The target is ribosomal RNA small subunit methyltransferase G from an Acidobacteriota bacterium.

Target sequence: MLAMSAKDTILRLERLAAQSGLQLNGEQAENLRAYLALLARWNSTVNLTSSVDTDSLLKRLIIEPLIAAKVIPGGELSLLDIGSGNGSPAIPIKLFRPNLHLTMVESKTRKSAFLREALRTLDLQDSTVETARWEDLLLRNDLLESMAFVSVRAVSVDSASLNRLQSFLQYEGKMLLFESSGKTKESRSLSPPLVLMETVQLVESLGSRLVVLQKEKVSR

Starting minibinder sequence: MKIDLTKEEKELIYESKDVMDELFDKLDEKFEPGSKERKEFIAFVDFYYANLPEVKEEIEEEEQ

Co-folded model of the target and the binder:
């Protein structure tokens, strides 16, 4: 179960975070350790990830989400995470920004079972899991134009999907796209109402980046 | 909710994992979104997987 002690895990997280310019307080580090411990325990029976022991995996599961969380102001803002999987990036973001109102969307029932257990075990407030395809949630009026943030971690998101996903965003809300190395062009043709706000380097050694899009009001 | 499971029931949960993984994956999209039947399916899946880590740990302890 534990390849490393809790103290060793916390020190490793603090070191990796510092390498990316992040400072974790003790509570943040302990909460992230607890998430990793739960993930490792469940991974023995539900294949949620390959391993949590390598620096590269910890950078992807934890550090990338924490860097991304810096673009989210503190406060009671809403975040809808699409295809939440093993809980990264959503759960680390929520642990760093505890006042967020988090909704994780995951269509695979085995993975959503883990996510609900993570919410319960980590005692994450104002958080829910929707066991659904995100496309089906477009029929939920209470979710339309209601989210301050929508996050997606995928190899790529095509224009048709972006046009549909933006309907969850409130005006001035932001879409957070986690993108892997080697495939993404700087220029992307976007349709109103989405505009490119910024591109943030996540972890240089992984070649990962965060693309931040904003939903602008339709003119006058 | 939580229920007491007999040793035989725990062994069945553990031994059925590979088959249940496949079955649940095939059933994930079979139920109408928002239906009572889908909610009941999700609740059972949650129950099944929530018990697996503890059951696995107990069985491995006994085999020691």
């Amino acid at each position: 179960m534990l390849a490393m002690s809790a103290k060793d895990t916390i020190l490793r997280l603090e070191r990796l975070a510092a390498q990316s310019g992040l400072q974790l307080n003790g509570e943040q580090a302990e909460n992230l350790r607890a998430y990793l411990a739960l993930l490792a325990r469940w991974n023995s029976t539900v294949n949620l990830t390959s391993s949590v022991d390598t620096d590269s995996l910890l950078k992807r599961l934890i550090i990338e989400p924490l860097i991304a969380a810096k673009v989210i102001p503190g406060g009671e803002l809403s975040l809808l995470d699409i295809g939440s999987g093993n809980g990264s990036p959503a759960i680390p973001i929520k642990l760093f920004r505890p006042n967020l109102h988090l909704t994780m969307v995951e269509s695979k029932t085995r993975k959503s079972a883990f996510l609900r257990e993570a919410l319960r075990t980590l005692d994450l407030q104002d958080s829910t899991v929707e066991t659904a395809r995100w496309e089906d949630l477009l029929l939920r009026n209470d979710l339309l134009e209601s989210m301050a943030f929508v996050s997606v971690r995928a190899v790529s998101v095509d224009s048709a999907s972006l046009n549909r996903l933006q309907s969850f965003l409130q005006y001035e809300g932001k879409m957070l796209l986690f993108e892997s190395s080697g495939k993404t062009k700087e220029s992307r043709s976007l349709s109103p109402p989405l505009v490119l706000m910024e591109t943030v380097q996540l972890v240089e050694s992984l070649g990962s980046r965060l693309v931040v899009l904003q939903k602008e009001k339709v003119s006058r | 909710m939580k229920i007491d499971l007999t040793k035989e029931e725990k062994e069945l949960i553990y031994e059925s994992k590979d088959v249940m993984d496949e079955l649940f994956d095939k059933l994930d999209e079979k139920f109408e979104p928002g239906s009572k039947e889908r909610k009941e399916f999700i609740a059972f899946v949650d129950f099944y997987y929530a018990n697996l880590p503890e059951v696995k740990e107990e069985i491995e302890e006994e085999e020691q």

Nothing here is measured: the structures and outcomes alike are computed predictions.

Q: Judge the binder replacement V45Q: does predicted binding to the target drop?

A: Yes, it drops. On the binder's second helix, Q45 keeps valine's contact with target T109 and adds a hydrogen bond, but binder D28 loses its links to target K108 and the T109 backbone. Glutamine may be too long here, and the starting design stays.

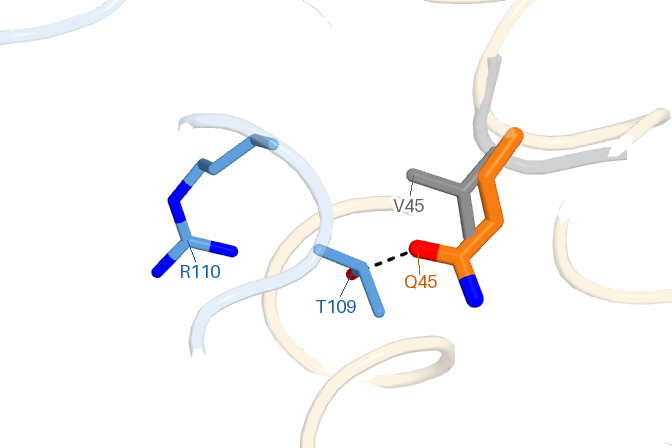
V45Q beside target T109 and R110, with the old side chain gray, the new one orange and target residues blue. These views use one predicted model apiece and draw its polar contacts as dashes; the text goes by what most predictions agree on, which may be fewer bonds.

Q: Is the P53V candidate predicted to hold the target more tightly?

A: Seemingly yes. On the second helix, proline touches target R41 and W42, while valine rests against W42 and T45. Valine may fit better, or removing proline may steady the helix. P53V is carried forward.

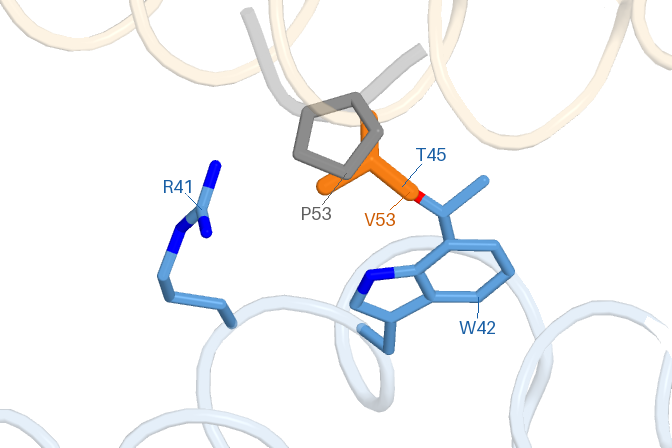
P53V with target R41, W42 and T45.

Q: Tighter or looser predicted binding after D46Y?

A: Looser. On the second helix, D46 forms a salt bridge with target R116. Tyrosine touches target A113, R116 and E117 and hydrogen-bonds to E117, which apparently does not repay the lost charge pairing.

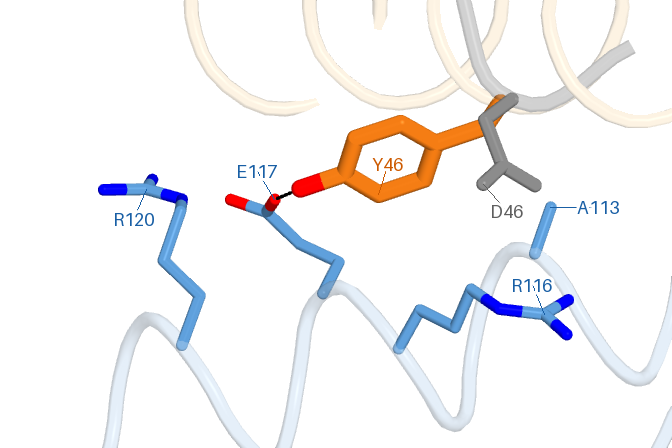
D46Y with target A113, R116, E117 and R120.

Q: What verdict would you give F41L with I42A?

A: Unfavorable; predicted binding goes down. On the second helix, F41 lies against target T109 and I42 against target T131. Their smaller replacements only graze the target, suggesting that this patch needs filling.

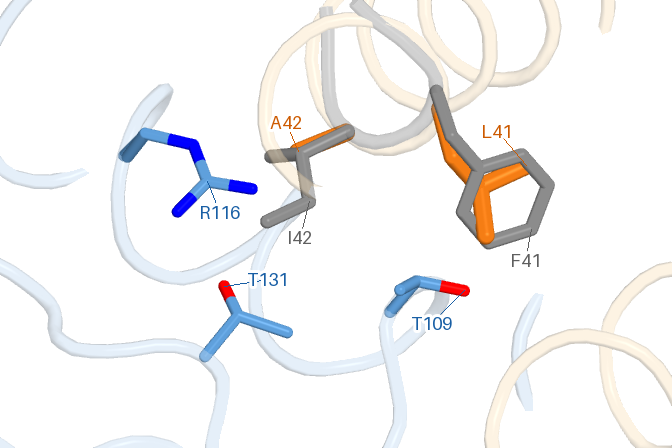
F41L and I42A with target T109, R116 and T131.

Q: Does R38H with V45S retain, exceed or fall short of the predicted binding of the best design so far?

A: It exceeds it. Histidine keeps arginine's hydrogen bond to the target T131 backbone. Serine adds one to target T109, and binder D28 regains contact with target K108 and the T109 backbone. Serine may bond without glutamine's crowding, though neither replacement is tested alone. Both are kept.

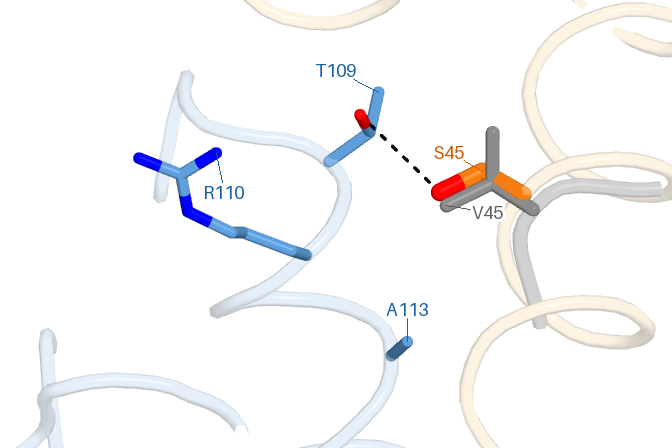
V45S with target T109, R110 and A113.

Q: Is the candidate with F41I, I42L and A50F a predicted improvement over the best design so far?

A: No, it is a large step backward. The original residues touch target T109, T131 and, faintly, W42, respectively. The candidate cannot be placed reliably on the target, so contacts cannot explain the loss.

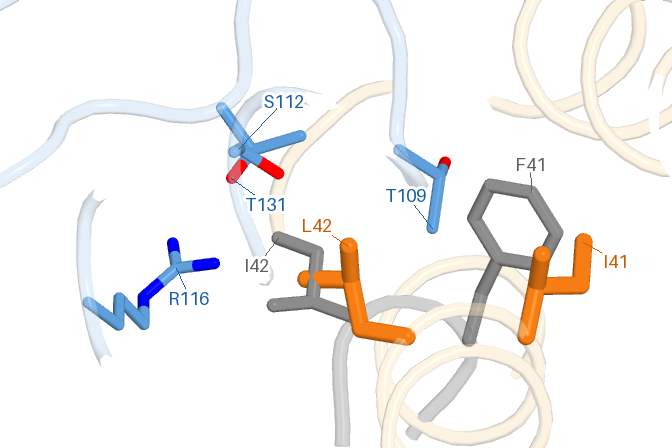
F41I and I42L with target T109, S112, R116 and T131.

Q: Judge I42R: does predicted binding drop?

A: Yes, it drops. Arginine keeps isoleucine's contact with target T131 and bonds to its backbone, but brings a positive charge near target R116, which probably repels it. Binder K17 also loses its hydrogen bond to target T45, and binder D21 its salt bridge to target R110.

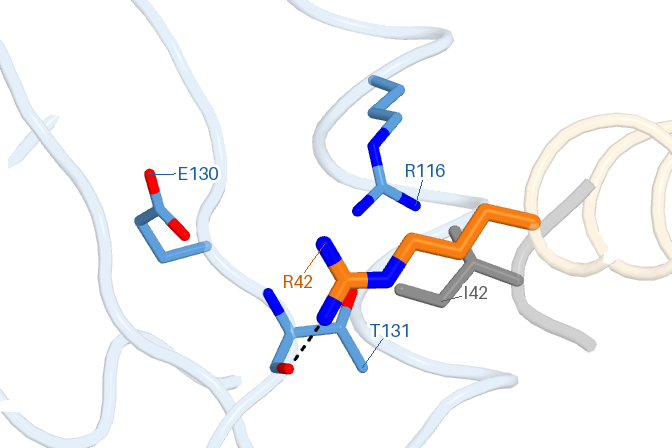
I42R with target R116, E130 and T131.

Q: Is A50F alone expected to hold the target more tightly?

A: Seemingly not; its predicted grip loosens greatly. On the second helix, alanine just brushes target W42, whereas phenylalanine lies against target E117 and R120. Binder H38, D46 and L52 all lose contacts, suggesting that the ring disturbs how the helix sits.

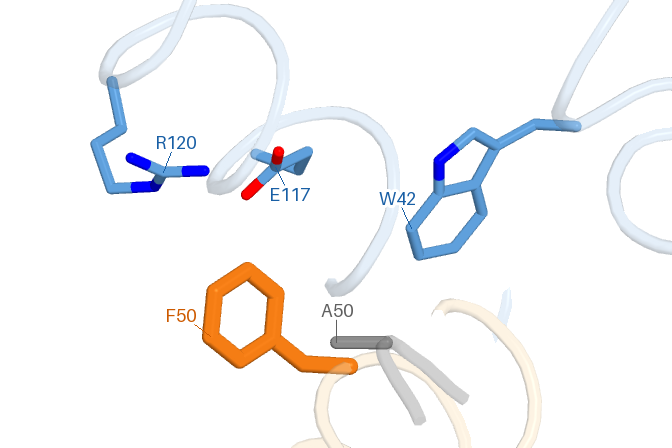
A50F with target W42, E117 and R120.

Q: Tighter or looser predicted binding after I42H?

A: Neither, really. Histidine keeps the contact with target T131, hydrogen-bonds to it and touches target R116. Binder K17 and D21 lose the same contacts as with I42R, which points to charge as arginine's problem, since histidine is mostly neutral. The replacement is not kept.

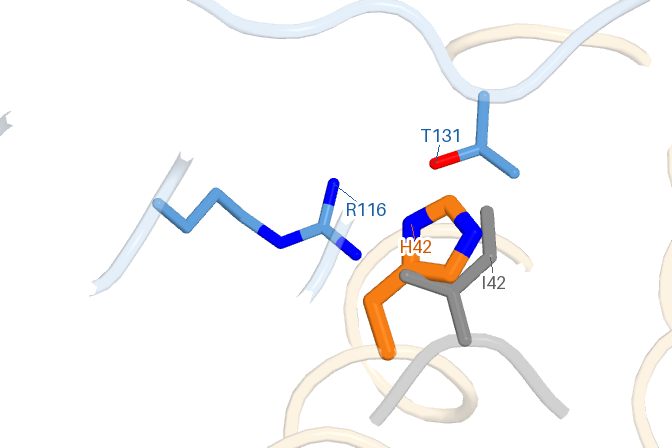
I42H with target R116 and T131.

Q: What verdict would you give F24Y with D25E?

A: Unfavorable; computed binding goes down. On the first helix, F24 hardly reaches target T109, while tyrosine rests on T109 and R110. Glutamate preserves aspartate's salt bridge to target R110. Binder K17 and S45 lose their hydrogen bonds to the target, perhaps because the larger pair crowds the interface.

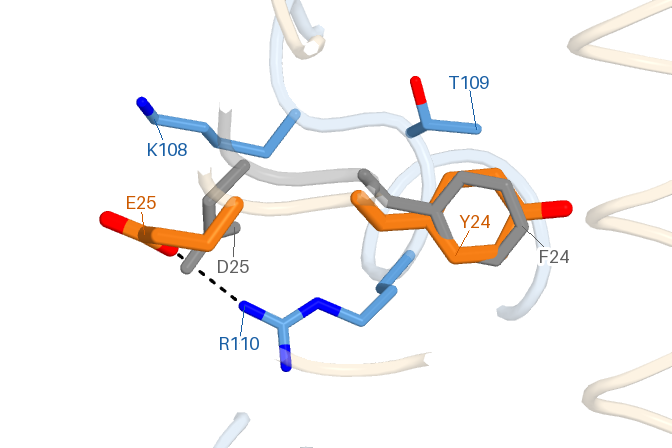
F24Y and D25E with target K108, T109 and R110.

Q: Does K17L with L52I retain, exceed or fall short of the predicted binding of the best design so far?

A: It falls far short. Isoleucine still touches target T45 from the second helix, but L17 on the first gives up lysine's packing and backbone hydrogen bond there. That loss is a plausible cause, though the replacements are not separated.

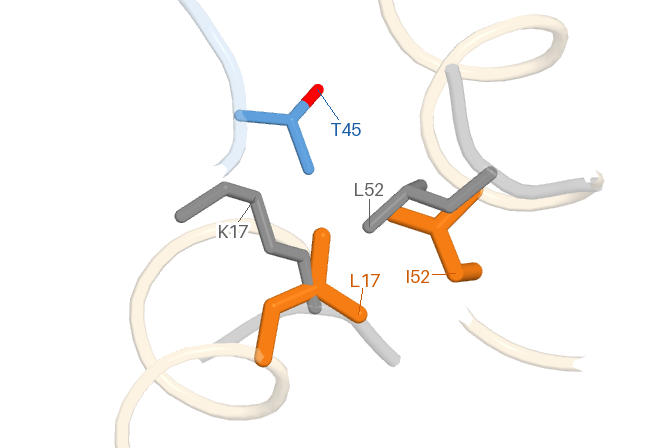
K17L and L52I with target T45.

Q: Is P33T with L52Y a predicted improvement over the best design so far?

A: No, it is on par. In the binder's loop, threonine keeps proline's contact with target D136 and adds a hydrogen bond. Tyrosine touches target T45 as leucine does. Binder K17 comes near the like charge of target R110, possibly offsetting any gain. The candidate is set aside.

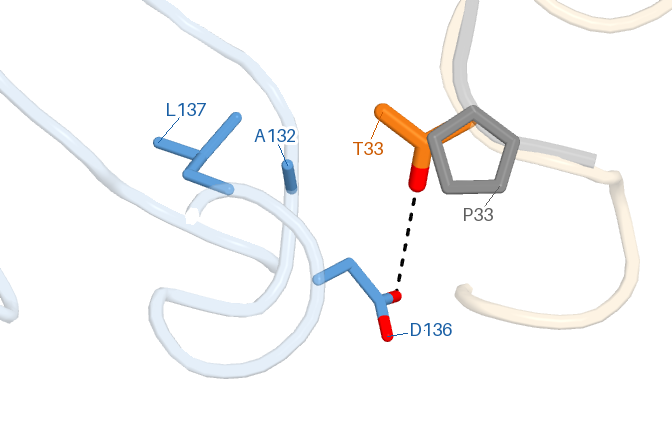
P33T with target A132, D136 and L137.

Q: Judge K17I with E29K: does modelled binding drop?

A: Yes, it drops. Isoleucine scarcely meets target T45 and cannot make lysine's hydrogen bond. Further along the first helix, K29 loses glutamate's contact with target R133, plausibly through charge repulsion. Either replacement could be responsible.

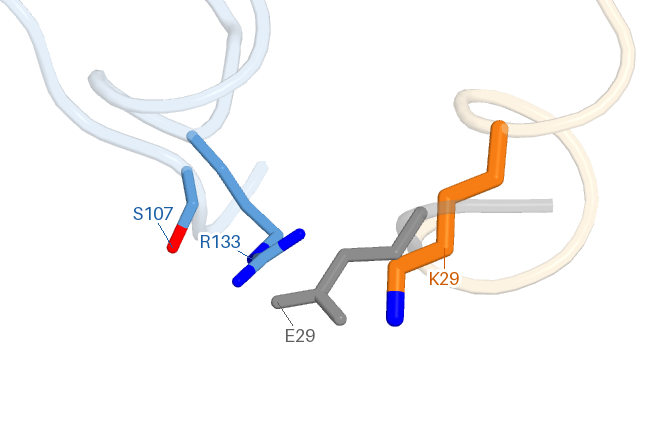
E29K with target S107 and R133.

Q: Is the candidate with P33T, I42V and A50V predicted to hold the target more tightly?

A: Seemingly yes. Threonine hydrogen-bonds to target D136 where proline only touches it, and V42 preserves the contact with target T131. V50 settles against target W42, perhaps filling a gap that alanine leaves and phenylalanine cannot fit. No replacement earns the credit alone, and all three are carried forward.

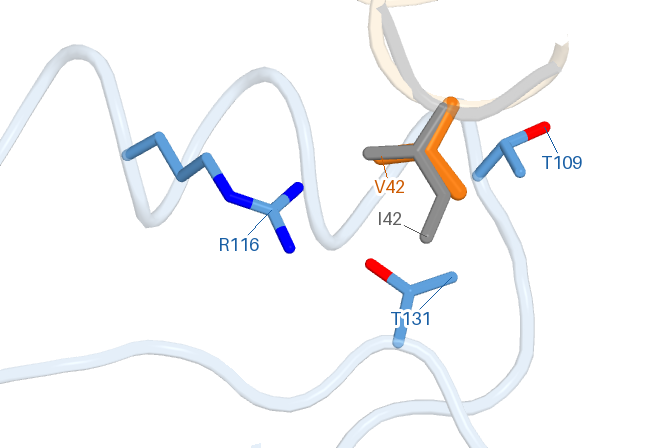
I42V with target T109, R116 and T131.

Q: Tighter or looser predicted binding after F41H with L52Y?

A: Neither, really. Histidine takes over phenylalanine's contact with target T109, and tyrosine takes over leucine's with target T45. They seem to do much the same jobs, and neither is kept.

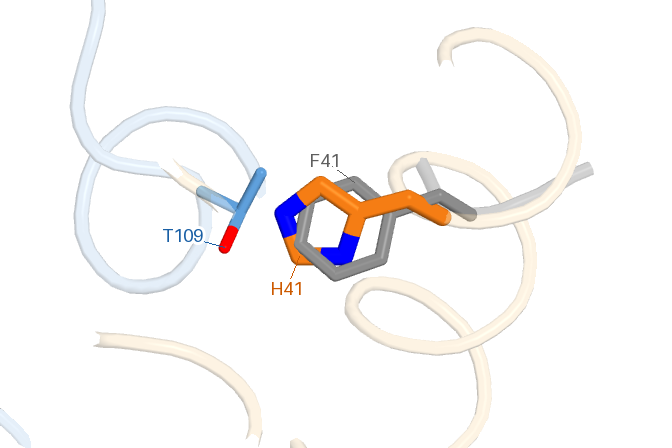
F41H with target T109.

Q: What verdict would you give K17N with F41T?

A: Strongly unfavorable; predicted binding goes far down. The shorter side chains only skim target T45 and T109, where lysine and phenylalanine sit snugly. The binder shifts, and its L52, V53 and K56 lose contacts, perhaps because both helices lose support at once.

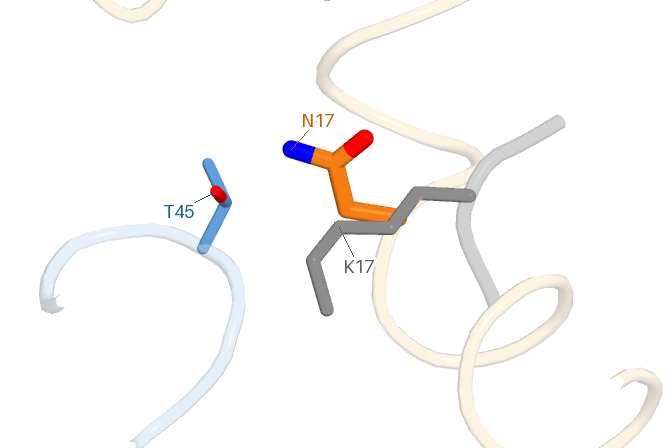
K17N with target T45.

Q: Does F41H alone retain, exceed or fall short of the predicted binding of the best design so far?

A: It retains it. Histidine lies against target T109 as phenylalanine does, suggesting that either flat ring serves. F41 stays.

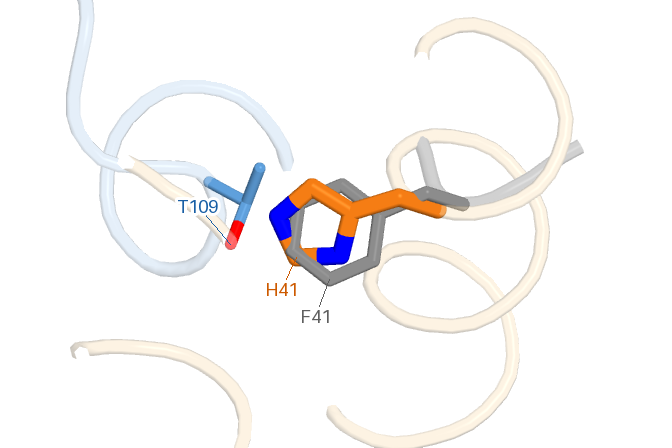
F41H beside target T109.

The best design overall carries P33T, R38H, I42V, V45S, A50V and P53V. It is predicted to bind far better than the start, with a confidently modelled interface.

Final sequence: MKIDLTKEEKELIYESKDVMDELFDKLDEKFETGSKEHKEFVAFSDFYYVNLVEVKEEIEEEEQ

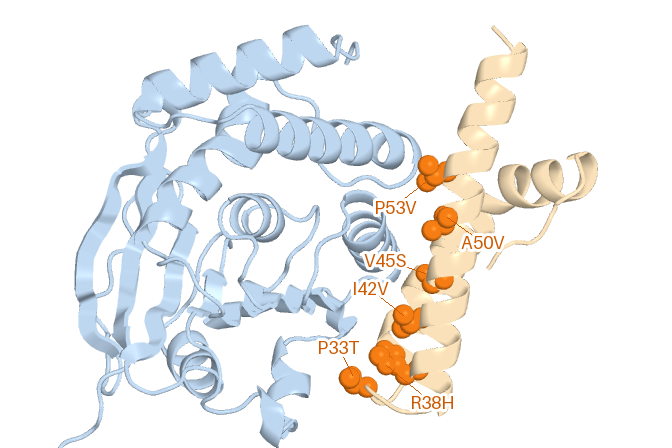
The final complex, with the target pale blue, the binder pale orange and side chains that differ from the start as orange spheres.

On the binder's first helix, the predictions favor polar and charged side chains: K17 bonding to the target T45 backbone, and acidic D21, D25 and D28 facing target K108, T109 and R110. Every candidate that replaces K17 fares worse, though each carries another replacement too. In the loop, T33 offers a hydrogen bond to target D136, without an isolated benefit.

On the second helix, they favor a flat ring at 41 and a small serine at 45 against target T109, with H38 and an uncharged, medium-sized residue at 42 meeting target T131. Binder D46 and E57 pair with target R116 and R41, respectively. Binder Y49 and compact valines at 50 and 53 cover target W42, while either leucine or tyrosine at 52 suits target T45.

The predictions disfavor a positive charge at binder position 42, glutamine at 45, tyrosine in place of the acid at 46 and a bulky ring at 50, as well as combinations that remove the ring at 41 or enlarge 24 and 25. An added hydrogen bond does not by itself raise predicted binding; the side chain's size and charge apparently have to suit the site too.